The target is a DUF4325 domain-containing protein from Pseudomonadota.

Target sequence: MKSLIEINISKQFSREPAGRFPTDGPFCGEIFRKEFLIPALAQGERVVVILDGTEGYGSSFLDESFGGLVRNEGFNSEELHRRITIVSQEDESLSEEVWDYVDTAKPRAK

Starting nanobody, numbered sequentially along the chain: QVQLQESGGGLVQPGGSLRLSCAASGTTLPLFNMGWYRQAPGKERELVASIIASWNTNYAESVEGRFTISRDNVKNTLYLQMNSLKPEDTAMYYCRDENTDSWGQGTQVTVSS

Computed backbone of the complex, before any changes:
Amino acid sequence: MKSLIEINISKQFSREPAGRFPTDGPFCGEIFRKEFLIPALAQGERVVVILDGTEGYGSSFLDESFGGLVRNEGFNSEELHRRITIVSQEDESLSEEVWDYVDTAKPRAK
Amino acid sequence: QVQLQESGGGLVQPGGSLRLSCAASGTTLPLFNMGWYRQAPGKERELVASIIASWNTNYAESVEGRFTISRDNVKNTLYLQMNSLKPEDTAMYYCRDENTDSWGQGTQVTVSS
Repeated sequence: MKSLIEINISKQFSREPAGRFPTDGPFCGEIFRKEFLIPALAQGERVVVILDGTEGYGSSFLDESFGGLVRNEGFNSEELHRRITIVSQEDESLSEEVWDYVDTAKPRAK
Repeated sequence: QVQLQESGGGLVQPGGSLRLSCAASGTTLPLFNMGWYRQAPGKERELVASIIASWNTNYAESVEGRFTISRDNVKNTLYLQMNSLKPEDTAMYYCRDENTDSWGQGTQVTVSS
């Protein structure tokens, strides 16, 4: 297990992330969560997610990506705060928005 | 920095098959948005096939039905299965990470009777 894994959305995923589910397109929050966030959290103690370099973020993308970790993947907010760092120098409010989705999300029954 | 290395090229007769591989290093995460390109002597590099995630595939008309792009997320490797090869498929083949514009060094495919 690595001490730190870095995810750069604009470099590794998309410069135009958008939407919540695959029916919205391939660069959606569910795919980002399942193909990037989950593997990174499984392989590393800490995960840094760089938001800079994209055309921007919609609420559906951020909520499904990060709020979905709590709703669908079994993580809790305290663990995610400890393990994930959000880097958003271009728009510092995005980090606050991400944490709002994480902190207010509730687990869903499977 | 993603580093890409192609392999699997060679000399083959018309109608033959080859399977190209593109191995990625410098990342532990899946290659998400990838493509295969080719460049014949004197021609511009052209897209042959692309894949987003593991399922959203697209092909040049000249290769559709003959070539198949795929990805193995465990091995972090991109493939191009090339069947029913024609002399017109002769080119240097490159894989590309579409997000970073990173290219491999290329592997030569020669289809000659």

Every structure and outcome here is a prediction, and none rests on a binding measurement.

Problem: What happens when the binder's Asn99, in CDR3, is changed to Trp?

Solution: The candidate ranks worse than the starting design, which remains the reference. Neither has a reliable placement on the target, so contacts cannot explain the difference.

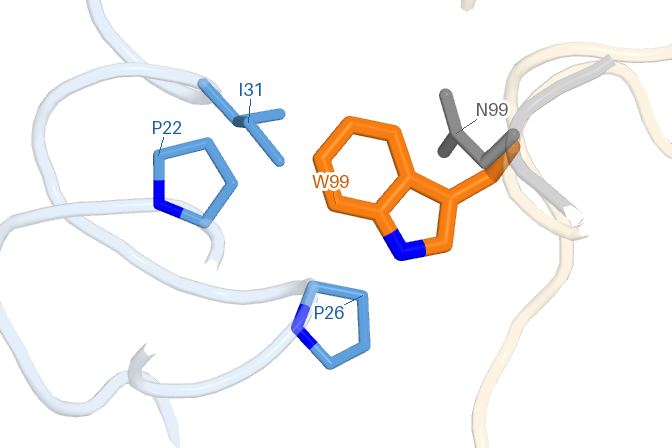
Asn99 to Trp, with the old binder laid onto the new pose, showing the old side chain in gray, the new in orange, and target Pro22, Pro26 and Ile31 in blue. In every panel, a dashed line is a polar contact in that particular model; only those that persist from model to model count as bonds in the text.

Problem: How does the binder fare with Phe32 to Leu in CDR1?

Solution: Predicted affinity falls, and the swap is dropped. An aromatic ring gives way to a smaller aliphatic group, but both poses are too uncertain to show why that matters.

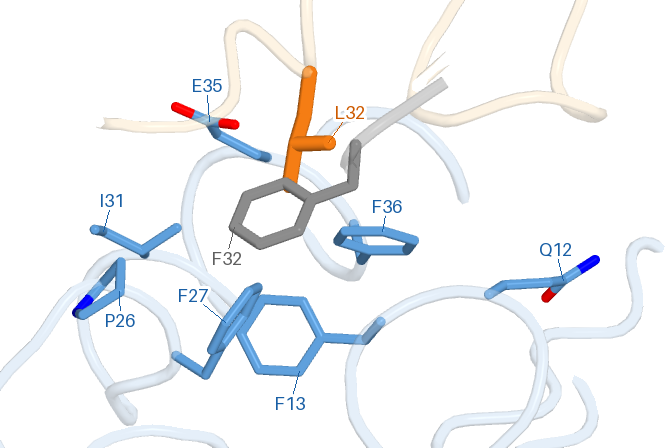
Phe32 to Leu, with target residues including Phe13, Phe27, Ile31 and Phe36.

Problem: What does Thr28 to Val, also in CDR1, do?

Solution: It is predicted to stabilize the complex, and this candidate becomes the reference. The binder now has a credible pose, with Val28 against Lys2 in a target loop. Valine has a methyl where threonine has a hydroxyl, which may suit the nonpolar stem of that lysine.

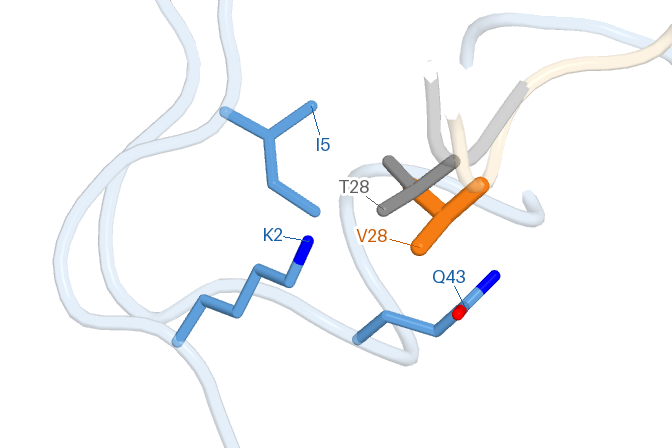
Thr28 to Val, with target Lys2, Ile5 and Gln43.

Problem: What follows from Pro30 to Ile in the same binder loop?

Solution: The candidate ranks far worse and is set aside. Pro30 rests on Phe36 in a target helix, whereas with isoleucine the pose becomes uncertain. Both are nonpolar, so the loss may reflect proline's compact shape or its restraint on the loop's backbone.

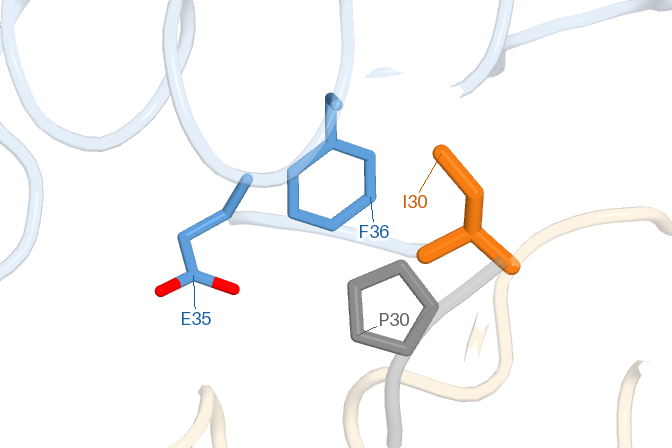
Pro30 to Ile, with target Glu35 and Phe36.

Problem: How does Ile52 to Tyr, in the binder's CDR2, compare with the reference?

Solution: Predicted affinity falls sharply, so Ile52 stays. The isoleucine lies against the target's loop residues Pro26 and Phe27, while the tyrosine candidate cannot be placed reliably. A longer ring with a polar tip may not fit this nonpolar contact.

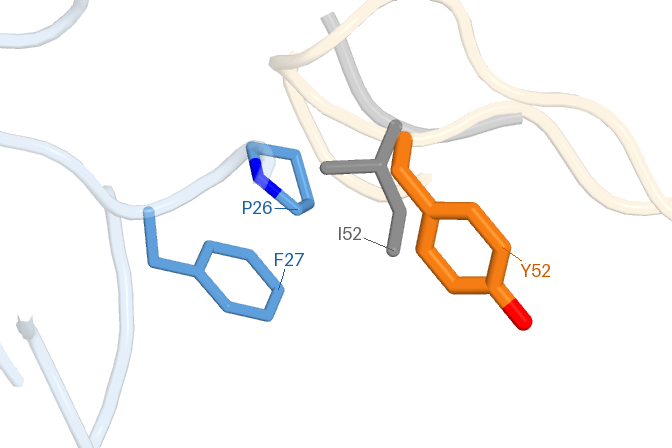
Ile52 to Tyr, with the variant laid onto the earlier design's pose beside target Pro26 and Phe27.

Problem: What is the effect of Thr100 to Met in CDR3?

Solution: This candidate ranks better and takes over as the reference, carrying Val28 and Met100. Both the old and new side chains meet Lys11 in a target helix, and the binder's Asn99 loses its contact with that lysine. Methionine, long and flexible, plausibly covers the lysine's hydrocarbon stem better.

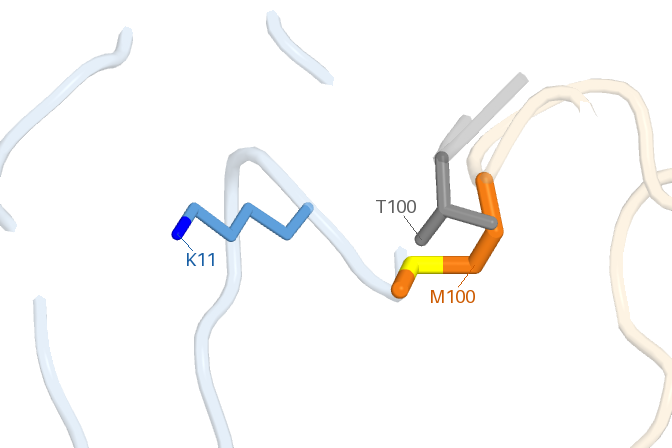
Thr100 to Met, with target Lys11.

Problem: What comes of Asn33 to Tyr in the binder's CDR1?

Solution: The swap is predicted to destabilize the complex and is not kept. Asparagine only grazes the target's Phe27, and tyrosine does no more despite its ring. The contacts leave the decline unexplained.

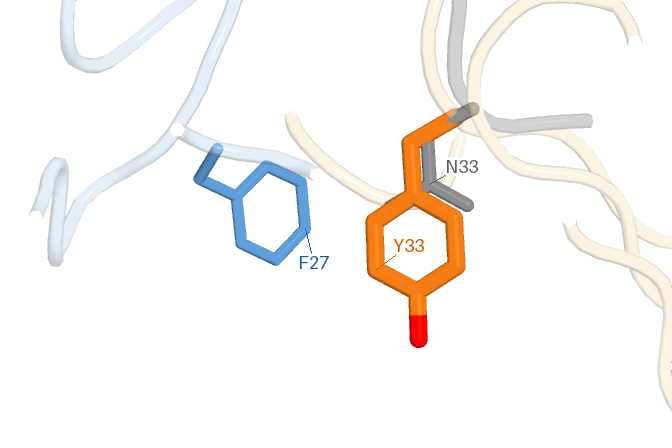
Asn33 to Tyr, with target Phe27.

Problem: How does the binder respond to Phe32 to His?

Solution: It ranks far worse, and Phe32 is retained. The phenylalanine sits among the target's Phe13, Phe27, Ile31 and Phe36, but histidine leaves the binder without a dependable pose. Its smaller, polar ring is probably a poor match for such a hydrophobic cluster.

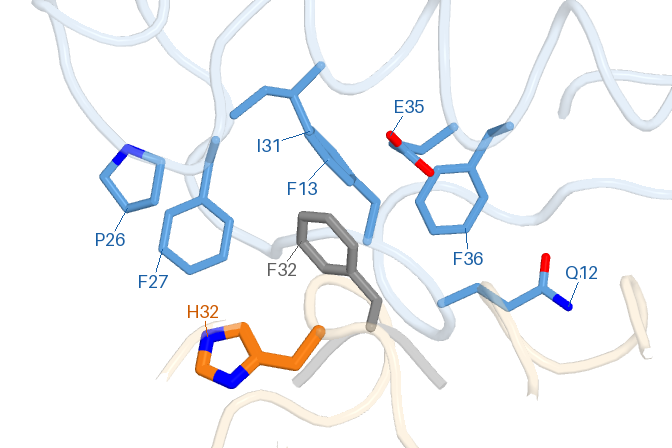
Phe32 to His, with target residues including Phe13, Phe27, Ile31 and Phe36.

Problem: What does Met100 to Tyr do in CDR3?

Solution: Predicted affinity falls, so the reference keeps Met100. Methionine lies against the target's Lys11, whereas tyrosine meets the neighboring Gln12 instead. A rigid ring may be less able to follow the lysine's side chain.

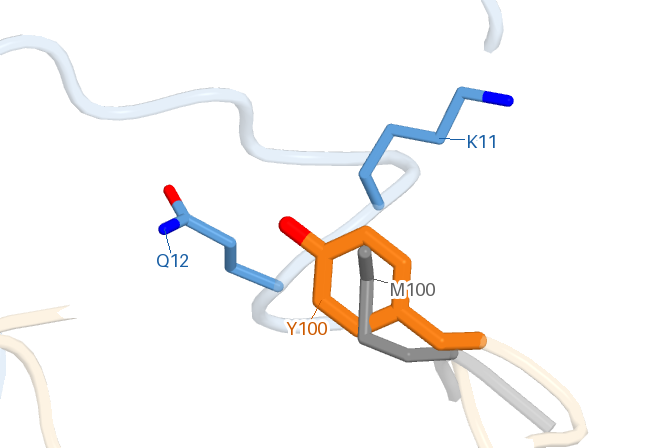
Met100 to Tyr, with target Lys11 and Gln12.

Problem: How does Phe32 to Leu fare in a binder carrying Val28 and Met100?

Solution: The candidate ranks worse and is discarded. Leucine reaches the same target residues as phenylalanine (Phe13, Phe27, Ile31 and Phe36), and the binder's Val28 even adds a contact with target Gln43. Leucine may fill the cluster less fully, and it cannot form ring-to-ring interactions.

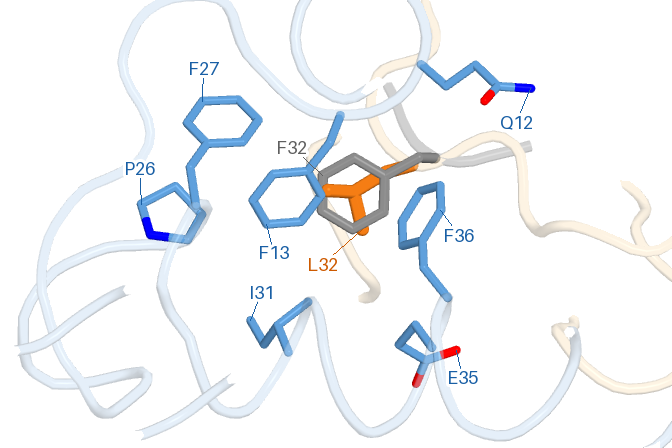
Phe32 to Leu, with target residues including Phe13, Phe27, Ile31 and Phe36.

Problem: What happens with Asn33 to Ser in the binder?

Solution: Predicted affinity drops, and Asn33 stays. The smaller serine brushes the target's Phe27 just as asparagine does, so the contacts offer no reason for the change.

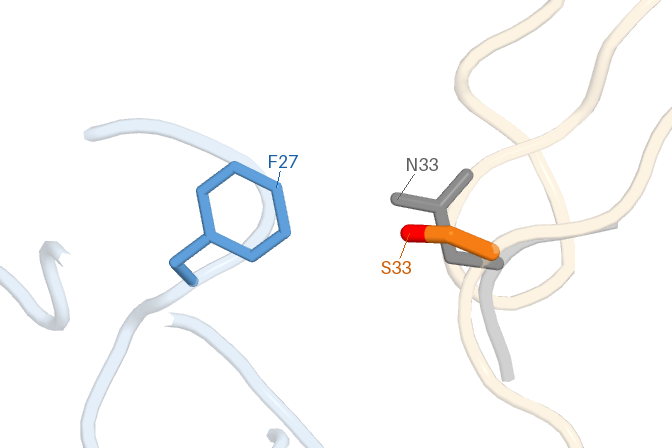
Asn33 to Ser, with target Phe27.

Problem: What results from Val28 to Trp in CDR1?

Solution: The swap is predicted to stabilize the complex greatly, and the reference now carries Trp28 and Met100. Valine touches the target's Lys2. Tryptophan instead lies against strand residues Ile5 and Ile7 and helix residues Phe36, Pro39 and Ala40, with a hydrogen bond to Gln43 and a backbone hydrogen bond to Gln12. Its broad indole seems well suited to bridging this nonpolar surface while offering a polar NH group. Elsewhere, the binder's Met100 gains contact with target Gln12, and its Leu29 leaves target Ile7.

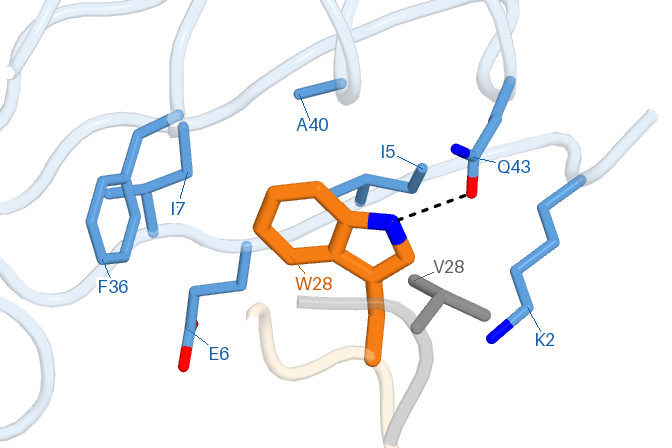
Val28 to Trp, with target Lys2, Ile5, Glu6, Ile7, Phe36, Ala40 and Gln43.

Problem: How does Asn33 to Gln affect the binder?

Solution: It ranks far worse, leaving the reference unchanged. Glutamine extends the same amide by one carbon and still only skims the target's Phe27, while the binder's Met100 loses its contact with target Gln12. The cost may therefore be indirect, through a shift in how the loops sit.

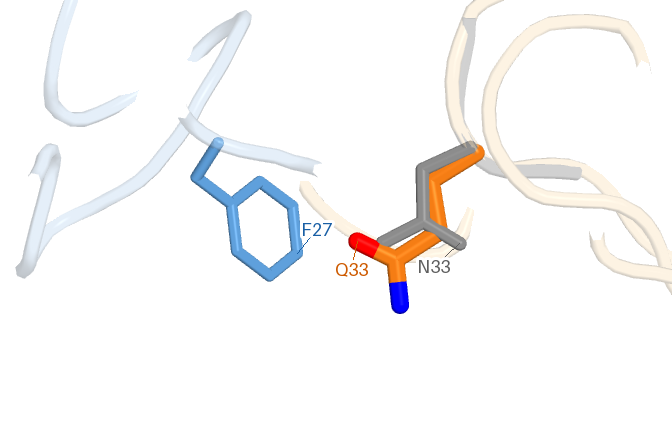
Asn33 to Gln, with target Phe27.

Problem: What is the outcome of Met100 to Ser in CDR3?

Solution: Predicted affinity falls steeply, and Met100 is kept. Methionine covers the target's Lys11 and Gln12, whereas serine hardly reaches Lys11. With threonine and tyrosine also trailing methionine, the position appears to favor nonpolar length combined with flexibility.

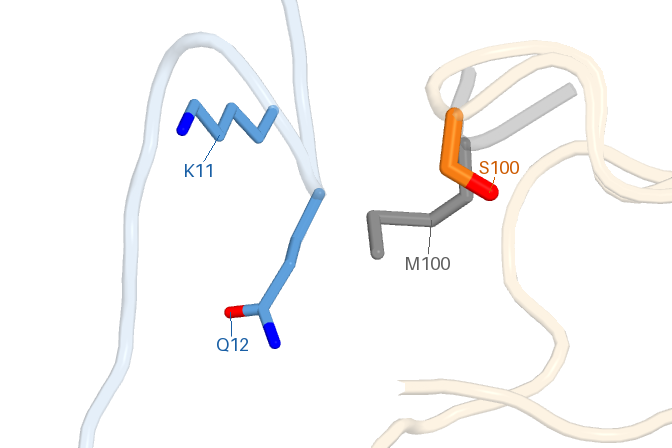
Met100 to Ser, with target Lys11 and Gln12.

Problem: What does Phe32 to Trp do to the binder?

Solution: It is predicted to destabilize the complex severely and is not adopted. Both rings contact the target's Phe13, Phe27, Ile31, Glu35 and Phe36. However, the binder's Ile52 comes away from target Pro26 and Phe27, and its Met100 from Lys11, while its Ala53 picks up Glu35. The larger ring probably pushes the other loops out of position.

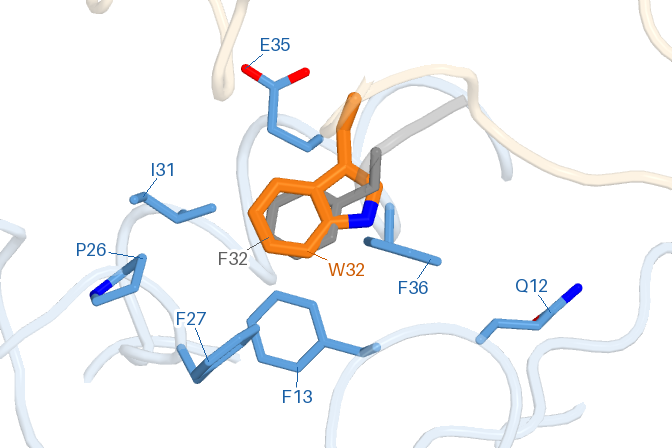
Phe32 to Trp, with target residues including Phe13, Pro26, Phe27, Ile31, Glu35 and Phe36.

Problem: How does Asn33 to Tyr fare in a binder carrying Trp28 and Met100?

Solution: The candidate ranks far worse, and the reference stands. Tyrosine now presses against the target's Phe27, which asparagine only brushes, but the binder's Trp28 loses its contact with target Phe36 and its hydrogen bonds to Gln12 and Gln43. Since smaller and larger replacements all lose ground, Asn33 may help shape CDR1, though the contacts do not establish this.

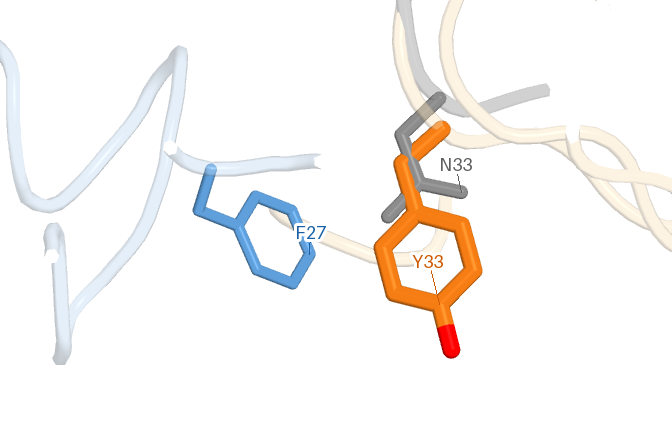
Asn33 to Tyr, with target Phe27.

The best design carries Thr28 to Trp, reached by way of valine, and Thr100 to Met. It ranks far better than the start and has a confidently predicted interface.

Final sequence: QVQLQESGGGLVQPGGSLRLSCAASGTWLPLFNMGWYRQAPGKERELVASIIASWNTNYAESVEGRFTISRDNVKNTLYLQMNSLKPEDTAMYYCRDENMDSWGQGTQVTVSS

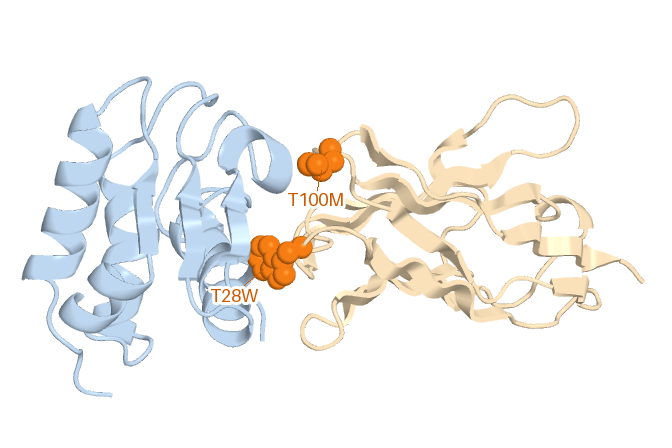
The whole final complex, with the target in pale blue, the binder in pale orange and the side chains that differ from the start as orange spheres.

Against this target, the predictions favor two aromatic anchors in the binder's CDR1. Position 28 does best with tryptophan, spanning the target's surface from Ile5 and Ile7 to Phe36, Pro39 and Ala40. Position 32 prefers phenylalanine in the cluster of target Phe13, Phe27, Ile31 and Phe36, where smaller, more polar and bulkier replacements all rank worse.

Around these anchors, the models favor the binder's Pro30 on target Phe36, its Ile52 on Pro26 and Phe27, and a long, flexible methionine at position 100 over Lys11 and Gln12. The binder's Asn99 hydrogen bonds to the target backbone at Gln12 and Phe13. Its Leu29 meets target Gln12, its Ala53 and Trp55 meet Ile31, and its framework Arg71 forms a salt bridge with Glu35, although those four positions are untested.

The predictions argue against isoleucine at binder position 30, tyrosine at 52, and short polar side chains or tyrosine at 100. They also favor leaving Asn33 alone, however little of the target it touches, and avoiding added bulk that disturbs contacts elsewhere.